Student: What is the target, and where does the antibody sit?

Tutor: It is a DUF4143 domain-containing protein from Prevotellaceae, possibly just one domain. The site spans a helix end, the following loop and neighbouring strands.

Student: Here is the target: MGKPRQNTWYGLAFERICMLHIPQIKKRLGIEQIYTEYYSWRSKCSTPAAQIDLLIERADHLINLCEIKYSQSPYTITKEEELHIRTRMADFVEETGVRHGILPTLITTFGIRPNAHSAIAQVQLTMDDLFDDMG

And the starting antibody Fv: VH: EVKLEESGGGLVQPGGSMKLSCVASGFTSKNRYINWVRQSPEKGLEWVAEIDLRGYGGVTYYAESVKGRFTISSDKSKRSVYLQMNNLRAEDTGIYFCSLPHGYKHYWGQGTLVTVSS VL: QAVVTQESALTTSPGETVTLTCRSSTGAITEYSSVNWVQEKPDHLFTGLIGGMNTRNPGVPARFSGSLIGDKAALTITGAQTDDEAIYFCALLYNGQYVFGGGTKLTVL

Predicted starting complex, target first:
């Protein structure tokens, strides 16, 4: 059950769990009372094509740009991952024309290990946050 | 490269009507918002109206000071946006600009002067 | 009702670094707030400079930069030039509406 192919399936399952728990994500973000729309996005122009699995577009003119990462321990953000996130944000804004402020939001299983690159995770959620009371 | 050109301003009596035009060159299907903004000595820069072109028929928004009197509209085939101004008042006097925010970029026209005076 | 506050006037000299600020009455401006800086030159010529806090519009010289200083947005001109003499507005987006500051008149002597 812990073989490499099973760990890949746990990553896909975590992504699905996040998509099924948008109300709990909104509660943890403190935006339950705000109209929101959520969607995924794939670039039509960038090379390689950028993809964002979850965006939460908010009536207060912010967008949570969510990166969902499964790991068996606290997630480490590398220099390359920080650059990749910043590039995705720029591509998204350029292609869609949205004028919202963008909040990079990392949703991880066990949180983020602090390092020189972890400041990009301005908003952080964990798997435990997804199972908060729905009321 | 977006370029915006306003026209249609001039002198009008209080209670009169006027229609402003904004022609956008370099405008594509990716562009979403076009605004009217006005400048006056008393109020400085003031947002007036917006059309969001990604909805069917375009969704429109208005400043409270012009709601019910002004109507923003578009003609996609002419790459144009219009501001119909009715029941004009002296406080509507100013230079009217169309502007196009696209992401973090913001394009401005040269403005057209509207003077409401008897 | 949101109020956006800017310095009314600042004076600098060619080659100097000058910083203009923008504050909101409705709370702190953050690194991820959507802040726009616009330059007005004579005959009401408006040019977008900076958006999304720190992104330059096309054709804007690199001496213009946007940043966050404490709870305020800032426009910094590094190595001011005489033709940077202008009025600079910041704009914030509240409830789908732009709210403009009163503008800062920058004099370059």
């Amino acid at each position: 059950m812990g073989k490499p192919r099973q760990n890949t399936w746990y990553g896909l399952a975590f992504e699905r769990i996040c998509m099924l728990h948008i109300p709990q994500i909104k509660k943890r973000l403190g935006i339950e009372q705000i109209y929101t729309e959520y969607y995924s996005w794939r670039s039509k122009c960038s090379t390689p094509a950028a993809q964002i699995d979850l965006l939460i577009e908010r009536a207060d003119h912010l967008i949570n740009l969510c990166e969902i990462k499964y790991s068996q321990s606290p997630y480490t953000i590398t220099k390359e991952e920080e650059l990749h996130i910043r590039t995705r944000m720029a591509d998204f804004v350029e292609e869609t024309g949205v004028r919202h402020g963008i909040l990079p939001t990392l949703i991880t299983t066990f949180g983020i290990r602090p390092n020189a690159h972890s400041a990009i995770a301005q908003v952080q959620l964990t798997m435990d946050d997804l199972f908060d009371d729905m009321g | 490269e977006v370029k915006l050109e306003e026209s249609g301003g001039g002198l009008v009596q209080p209670g009169g009507s006027m229609k402003l035009s904004c022609v956008a060159s370099g405008f594509t299907s990716k562009n979403r918002y076009i605004n009217w903004v006005r400048q006056s000595p008393e109020k400085g820069l003031e947002w007036v109206a917006e059309i969001d072109l990604r909805g069917y028929g375009g969704v429109t928004y208005y400043a409270e000071s012009v709601k019910g009197r002004f109507t923003i509209s578009s003609d996609k085939s002419k790459r144009s946006v219009y501001l119909q101004m009715n029941n004009l008042r002296a406080e509507d006097t100013g230079i009217y600009f169309c502007s196009l925010p696209h992401g973090y970029k913001h394009y401005w026209g040269q403005g057209t002067l509207v003077t409401v005076s008897s | 009702q949101a109020v956006v506050t800017q310095e009314s006037a600042l004076t600098t000299s060619p080659g100097e670094t000058v910083t203009l600020t923008c504050r909101s009455s409705t709370g702190a401006i953050t690194e991820y707030s959507s802040v726009n800086w616009v330059q007005e030159k004579p005959d009401h010529l408006f040019t977008g400079l900076i958006g999304g806090m720190n992104t330059r519009n096309p054709g804007v010289p690199a001496r213009f930069s946007g940043s966050l200083i404490g709870d305020k947005a800032a426009l910094t001109i590094t190595g001011a030039q005489t033709d940077d003499e202008a009025i600079y507005f910041c704009a914030l987006l509240y409830n789908g509406q732009y709210v403009f500051g009163g503008g800062t008149k920058l004099t370059v002597l």

How should I read the outcomes?

Tutor: All structures and binding verdicts here come from computation, not experiment. Numbering runs sequentially along each chain, without an antibody scheme. Each step is compared with the parent, the best design so far.

Student: The first change is heavy-chain G103Q, in CDR-H3. Gly103 makes a backbone-to-backbone hydrogen bond with target Gly97.

Tutor: It scores far below the parent and is dropped. No reliable pose emerges. Such close backbone contact may leave no room for glutamine.

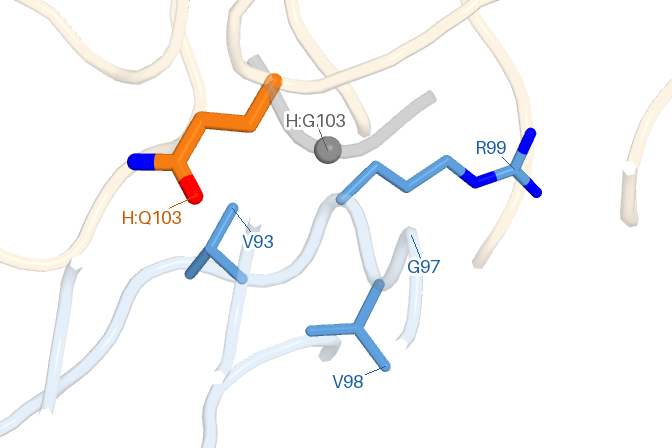
Heavy-chain G103Q laid onto the parent's pose, with the old residue gray, the new orange, and target Val93, Gly97, Val98 and Arg99 blue. Only one of the repeated predictions is pictured each time, with dashes for its possible hydrogen bonds; the discussion ignores those that don't recur across predictions.

Student: What about heavy-chain G103T, a shorter side chain at that same contact with Gly97?

Tutor: Predicted affinity falls steeply, so glycine stays. The placement is again uncertain. Branched threonine may crowd the target or resist a backbone shape that glycine adopts easily.

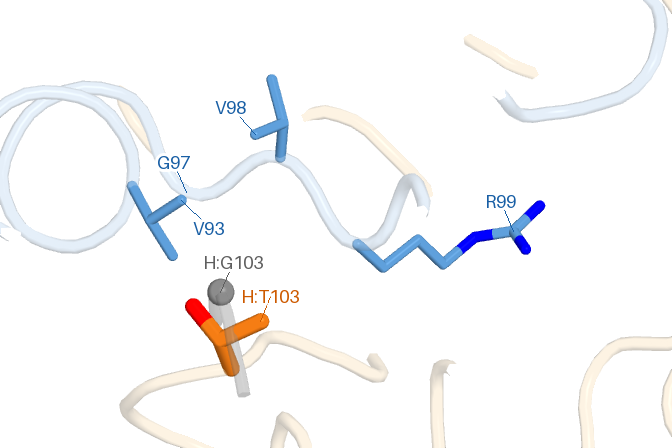
Heavy-chain G103T with target Val93, Gly97, Val98 and Arg99.

Student: Next is light-chain E31H, in CDR-L1, where Glu31 only grazes target Gln122.

Tutor: It is predicted to be tolerated, without benefit, and the parent stands. His31 finds no lasting contact, although heavy-chain Pro101 now meets target Arg99 and the light-chain Asn95 backbone hydrogen-bonds to target His61. Glu31 seems to contribute little in this pose.

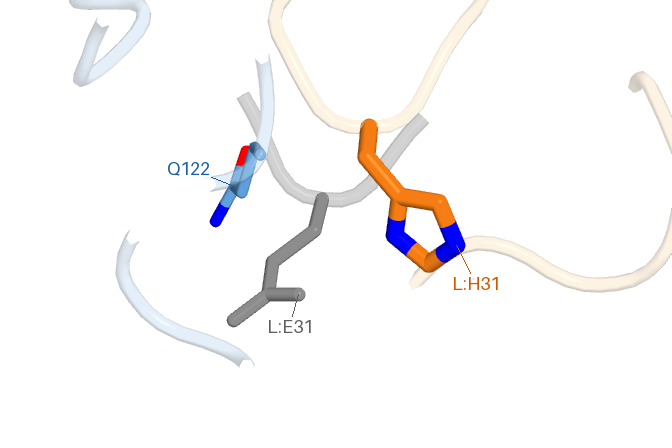
Light-chain E31H beside target Gln122.

Student: And light-chain Y32F? Tyr32 rests against target Leu103, Pro104 and Gln122, and hydrogen-bonds to Gln122.

Tutor: This scores above the parent and replaces it. Phe32 lies against target Met89, Pro104, Ile120 and Gln122. Without the hydroxyl, the ring probably suits this largely hydrophobic patch better. Elsewhere, heavy-chain Arg32 gains a salt bridge with target Glu57, while light-chain Leu93 and Gly96 lose contacts with target His61, so the ring's own contacts may not be the whole explanation.

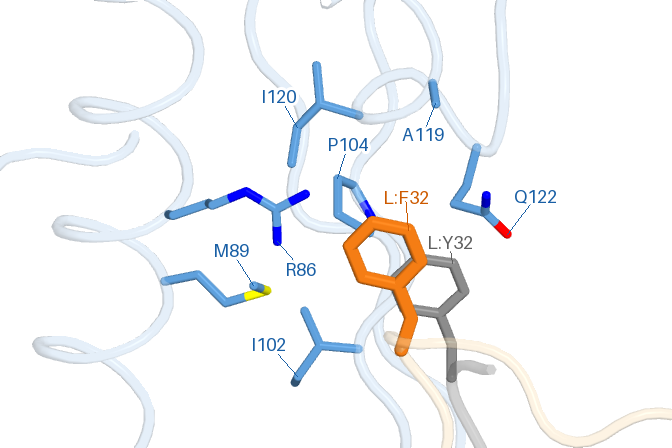
Light-chain Y32F among target Arg86, Met89, Ile102, Pro104, Ala119, Ile120 and Gln122.

Student: Light-chain F32G then takes away the ring lying on Met89, Pro104, Ile120 and Gln122. What happens?

Tutor: Predicted affinity falls, and Phe32 is retained. Glycine merely brushes target Gly101, Ile102, Leu103 and Gln122. Light-chain Ser34 and Gly96 recover hydrogen bonds, but these apparently cannot replace the ring's hydrophobic surface.

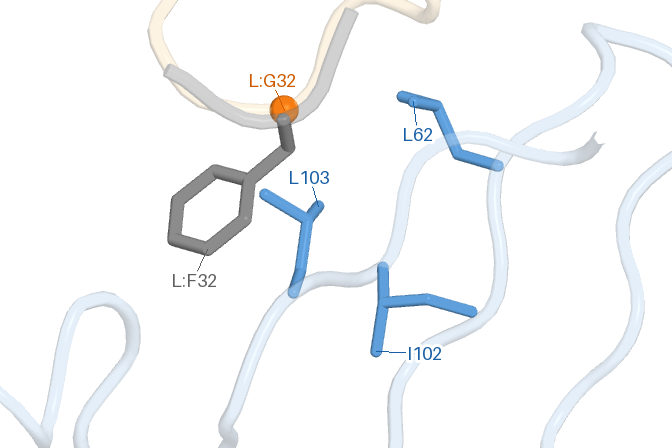
Light-chain F32G, with the parent laid onto the new pose, near target Leu62, Ile102 and Leu103.

Student: How about light-chain N95F, in CDR-L3? Asn95 has no stable contact in this parent.

Tutor: It scores level with the parent and is not kept. Phe95 reaches target Asp60, and light-chain contacts with His61 return, but heavy-chain Tyr33 loses its contact with target Val98. The gains and losses may cancel, and aspartate offers a ring little hydrophobic surface.

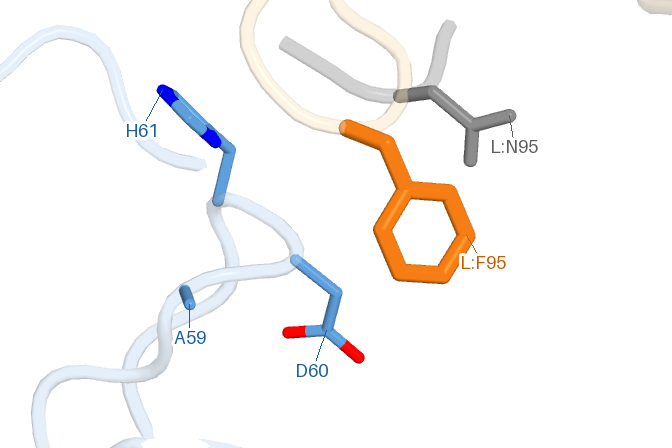
Light-chain N95F near target Ala59, Asp60 and His61.

Student: Now light-chain E31S. In the current parent, Glu31 forms a salt bridge with target Arg86.

Tutor: The change is predicted to be damaging, so Glu31 remains. Ser31 only skims target Gln122, and light-chain Phe32 loses target Met89. The bridge plausibly steadies this pose. Histidine was tolerated in a parent lacking that bridge, so the position's value may depend on context.

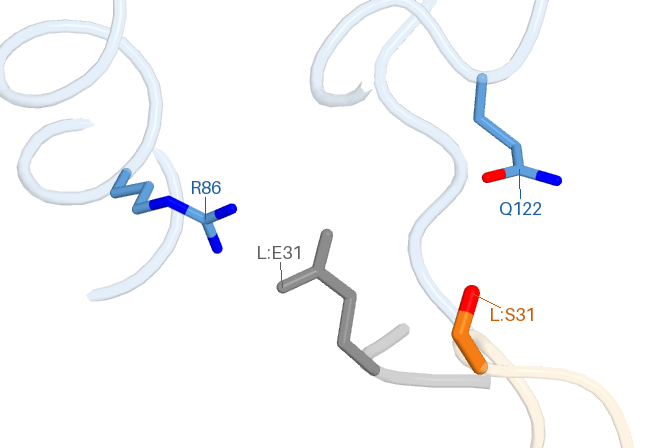
Light-chain E31S with target Arg86 and Gln122.

Student: Heavy-chain G103S puts a small side chain where glycine bonds to the backbone of target Gly97. How does it fare?

Tutor: Far below the parent, and it is discarded. No dependable pose is found, suggesting that even serine is too large or too restrictive for the loop.

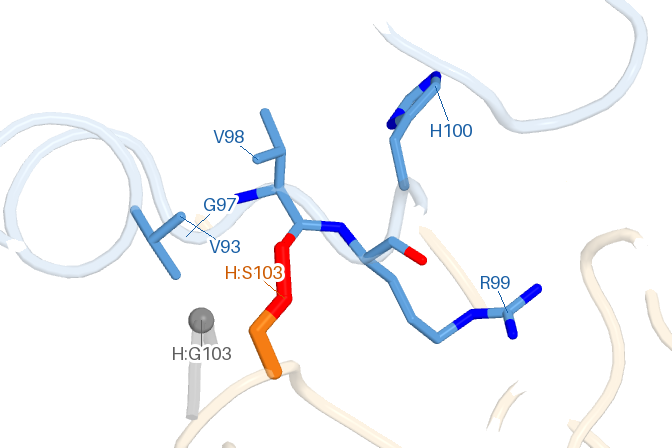
Heavy-chain G103S with target Val93, Gly97, Val98, Arg99 and His100.

Student: Next door is heavy-chain Y104V. Tyr104 leans on Val93 in the target's helix.

Tutor: Predicted affinity drops sharply, and tyrosine stays. Val104 hardly reaches Val93, and heavy-chain Glu50 stops packing against target Arg99. Valine is hydrophobic, but probably lacks the ring's reach and breadth.

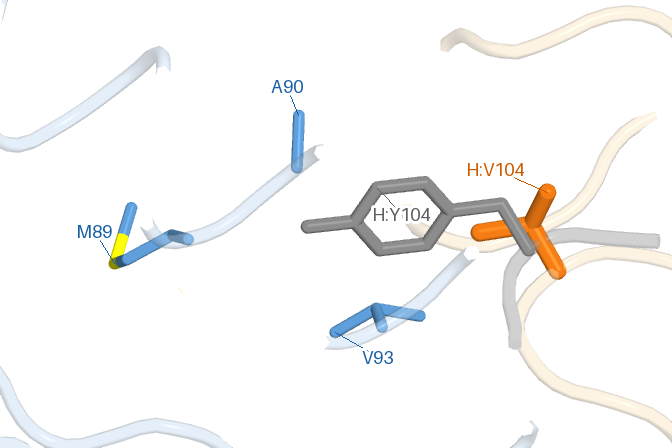
Heavy-chain Y104V facing target Met89, Ala90 and Val93.

Student: What of heavy-chain G103M, a flexible, nonpolar replacement at the backbone bond to target Gly97?

Tutor: It is predicted to be severely damaging and is set aside. The complex has no trustworthy pose. Polar and nonpolar replacements fare alike, pointing to space or backbone geometry as the constraint.

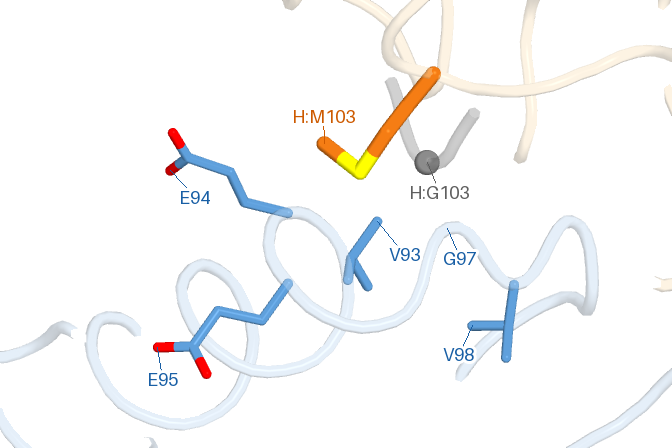
Heavy-chain G103M with target Val93, Glu94, Glu95, Gly97 and Val98.

Student: And heavy-chain Y104M, placing a side chain longer than valine at tyrosine's contact with target Val93?

Tutor: The parent scores far above it and is retained. With no reliable pose, there are no new contacts to interpret. Taken with valine, this suggests that hydrophobicity alone is insufficient and the flat ring, perhaps with its hydroxyl, matters.

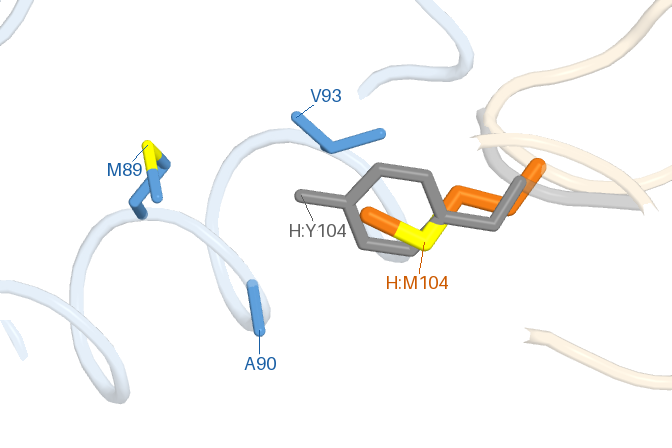
Heavy-chain Y104M facing target Met89, Ala90 and Val93.

Student: Heavy-chain G103R brings a positive charge to the glycine paired with target Gly97. What follows?

Tutor: A large fall in predicted affinity, leaving the parent in place. The pose is unresolved. Arginine could be repelled by target Arg99, but the simpler inference, covering every replacement tried, is that this spot needs glycine.

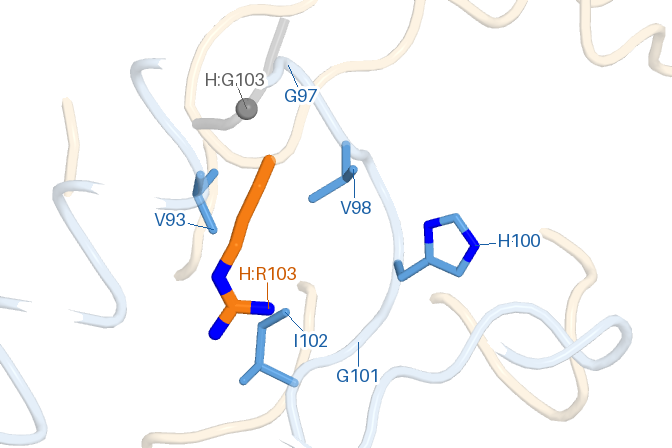
Heavy-chain G103R with target Val93, Gly97, Val98, His100, Gly101 and Ile102.

Student: Then heavy-chain P101E, also in CDR-H3. Pro101 sits against target Arg99.

Tutor: This is predicted to be highly advantageous and becomes the parent. Glu101 keeps that packing and adds a salt bridge to Arg99. The pose shifts: heavy-chain Tyr104 also meets Arg99, and heavy-chain Arg32 leaves target Glu57 to touch Gly97 and hydrogen-bond to the Thr96 backbone. Light-chain Glu31 loses its bridge to Arg86. Pairing Arg99 with another acid, alongside heavy-chain Glu50, likely drives the gain, though removing proline may also relax the loop.

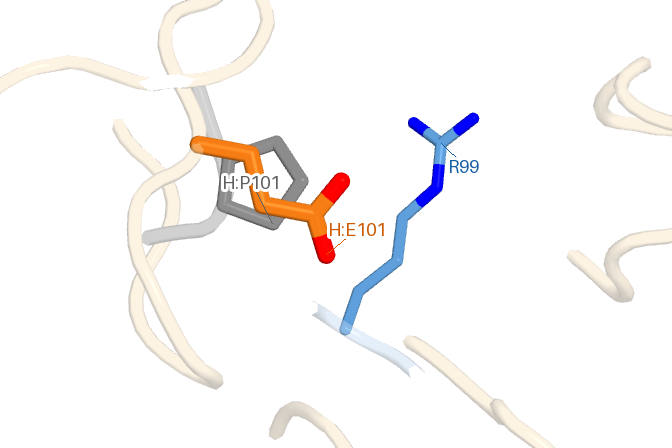
Heavy-chain P101E beside target Arg99.

Student: What does light-chain G96L do? This CDR-L3 glycine hydrogen-bonds through its backbone to target His61.

Tutor: Predicted affinity is essentially unchanged, so the change is not carried forward. Leu96 preserves the bond and adds packing against His61. There seems to be room here, but the contacts do not explain why filling it brings no gain.

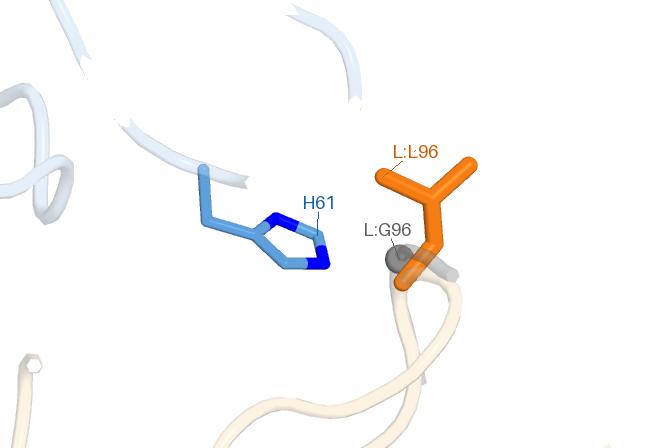
Light-chain G96L beside target His61.

Student: And heavy-chain Y33D, in CDR-H1? Tyr33 covers target Val98 and Arg99.

Tutor: It scores far below the parent and is rejected. Asp33 scarcely touches Arg99, and the pose moves. Heavy-chain Glu50 and Tyr61 pick up target His61, but heavy-chain Arg32 loses Thr96 and Gly97, and light-chain Phe32 loses Leu103. An acid near Arg99 apparently needs the right placement, and short aspartate cannot replace the ring's packing.

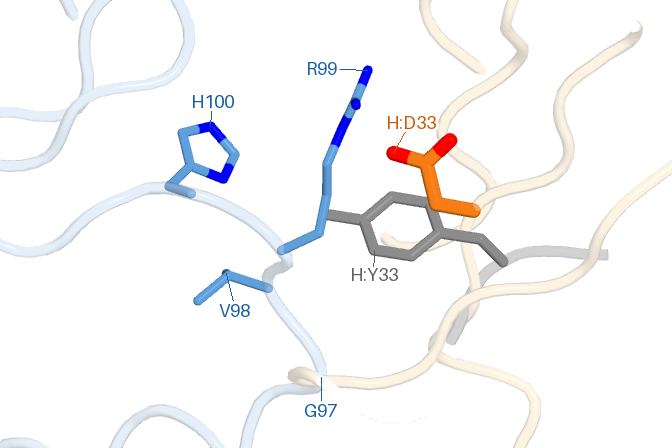
Heavy-chain Y33D with target Gly97, Val98, Arg99 and His100.

Student: Which design comes out best overall?

Tutor: The one combining light-chain Y32F and heavy-chain P101E. It scores far above the start, with a confidently predicted interface: VH: EVKLEESGGGLVQPGGSMKLSCVASGFTSKNRYINWVRQSPEKGLEWVAEIDLRGYGGVTYYAESVKGRFTISSDKSKRSVYLQMNNLRAEDTGIYFCSLEHGYKHYWGQGTLVTVSS VL: QAVVTQESALTTSPGETVTLTCRSSTGAITEFSSVNWVQEKPDHLFTGLIGGMNTRNPGVPARFSGSLIGDKAALTITGAQTDDEAIYFCALLYNGQYVFGGGTKLTVL

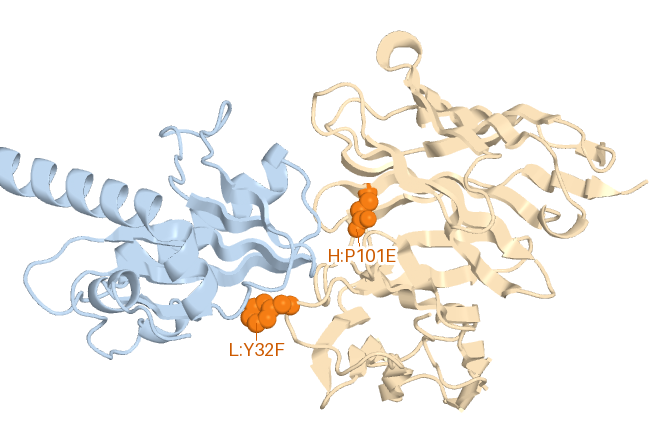
The whole final complex, with the target pale blue, the binder pale orange and side chains differing from the start as orange spheres.

Student: So what does this target want from a binder?

Tutor: The predictions favor surrounding target Arg99 with acids at heavy-chain positions 50 and 101 and tyrosines at heavy-chain 33 and 104, which also cover target Val98 and Val93. They favor glycine at heavy-chain 103, against target Gly97, and phenylalanine at light-chain 32, which finally rests on target Leu103 and Gln122.

Heavy-chain His102 and Lys105 engage target Glu94, and light-chain Ser34, Leu93 and Tyr98 contact Arg99, though no step tests them. Added bulk at light-chain 95 or 96 brings no predicted gain, and light-chain Glu31 seems useful when it reaches target Arg86. The predictions argue against giving heavy-chain 103 a side chain, or giving up the rings at heavy-chain 33 and 104 or light-chain 32.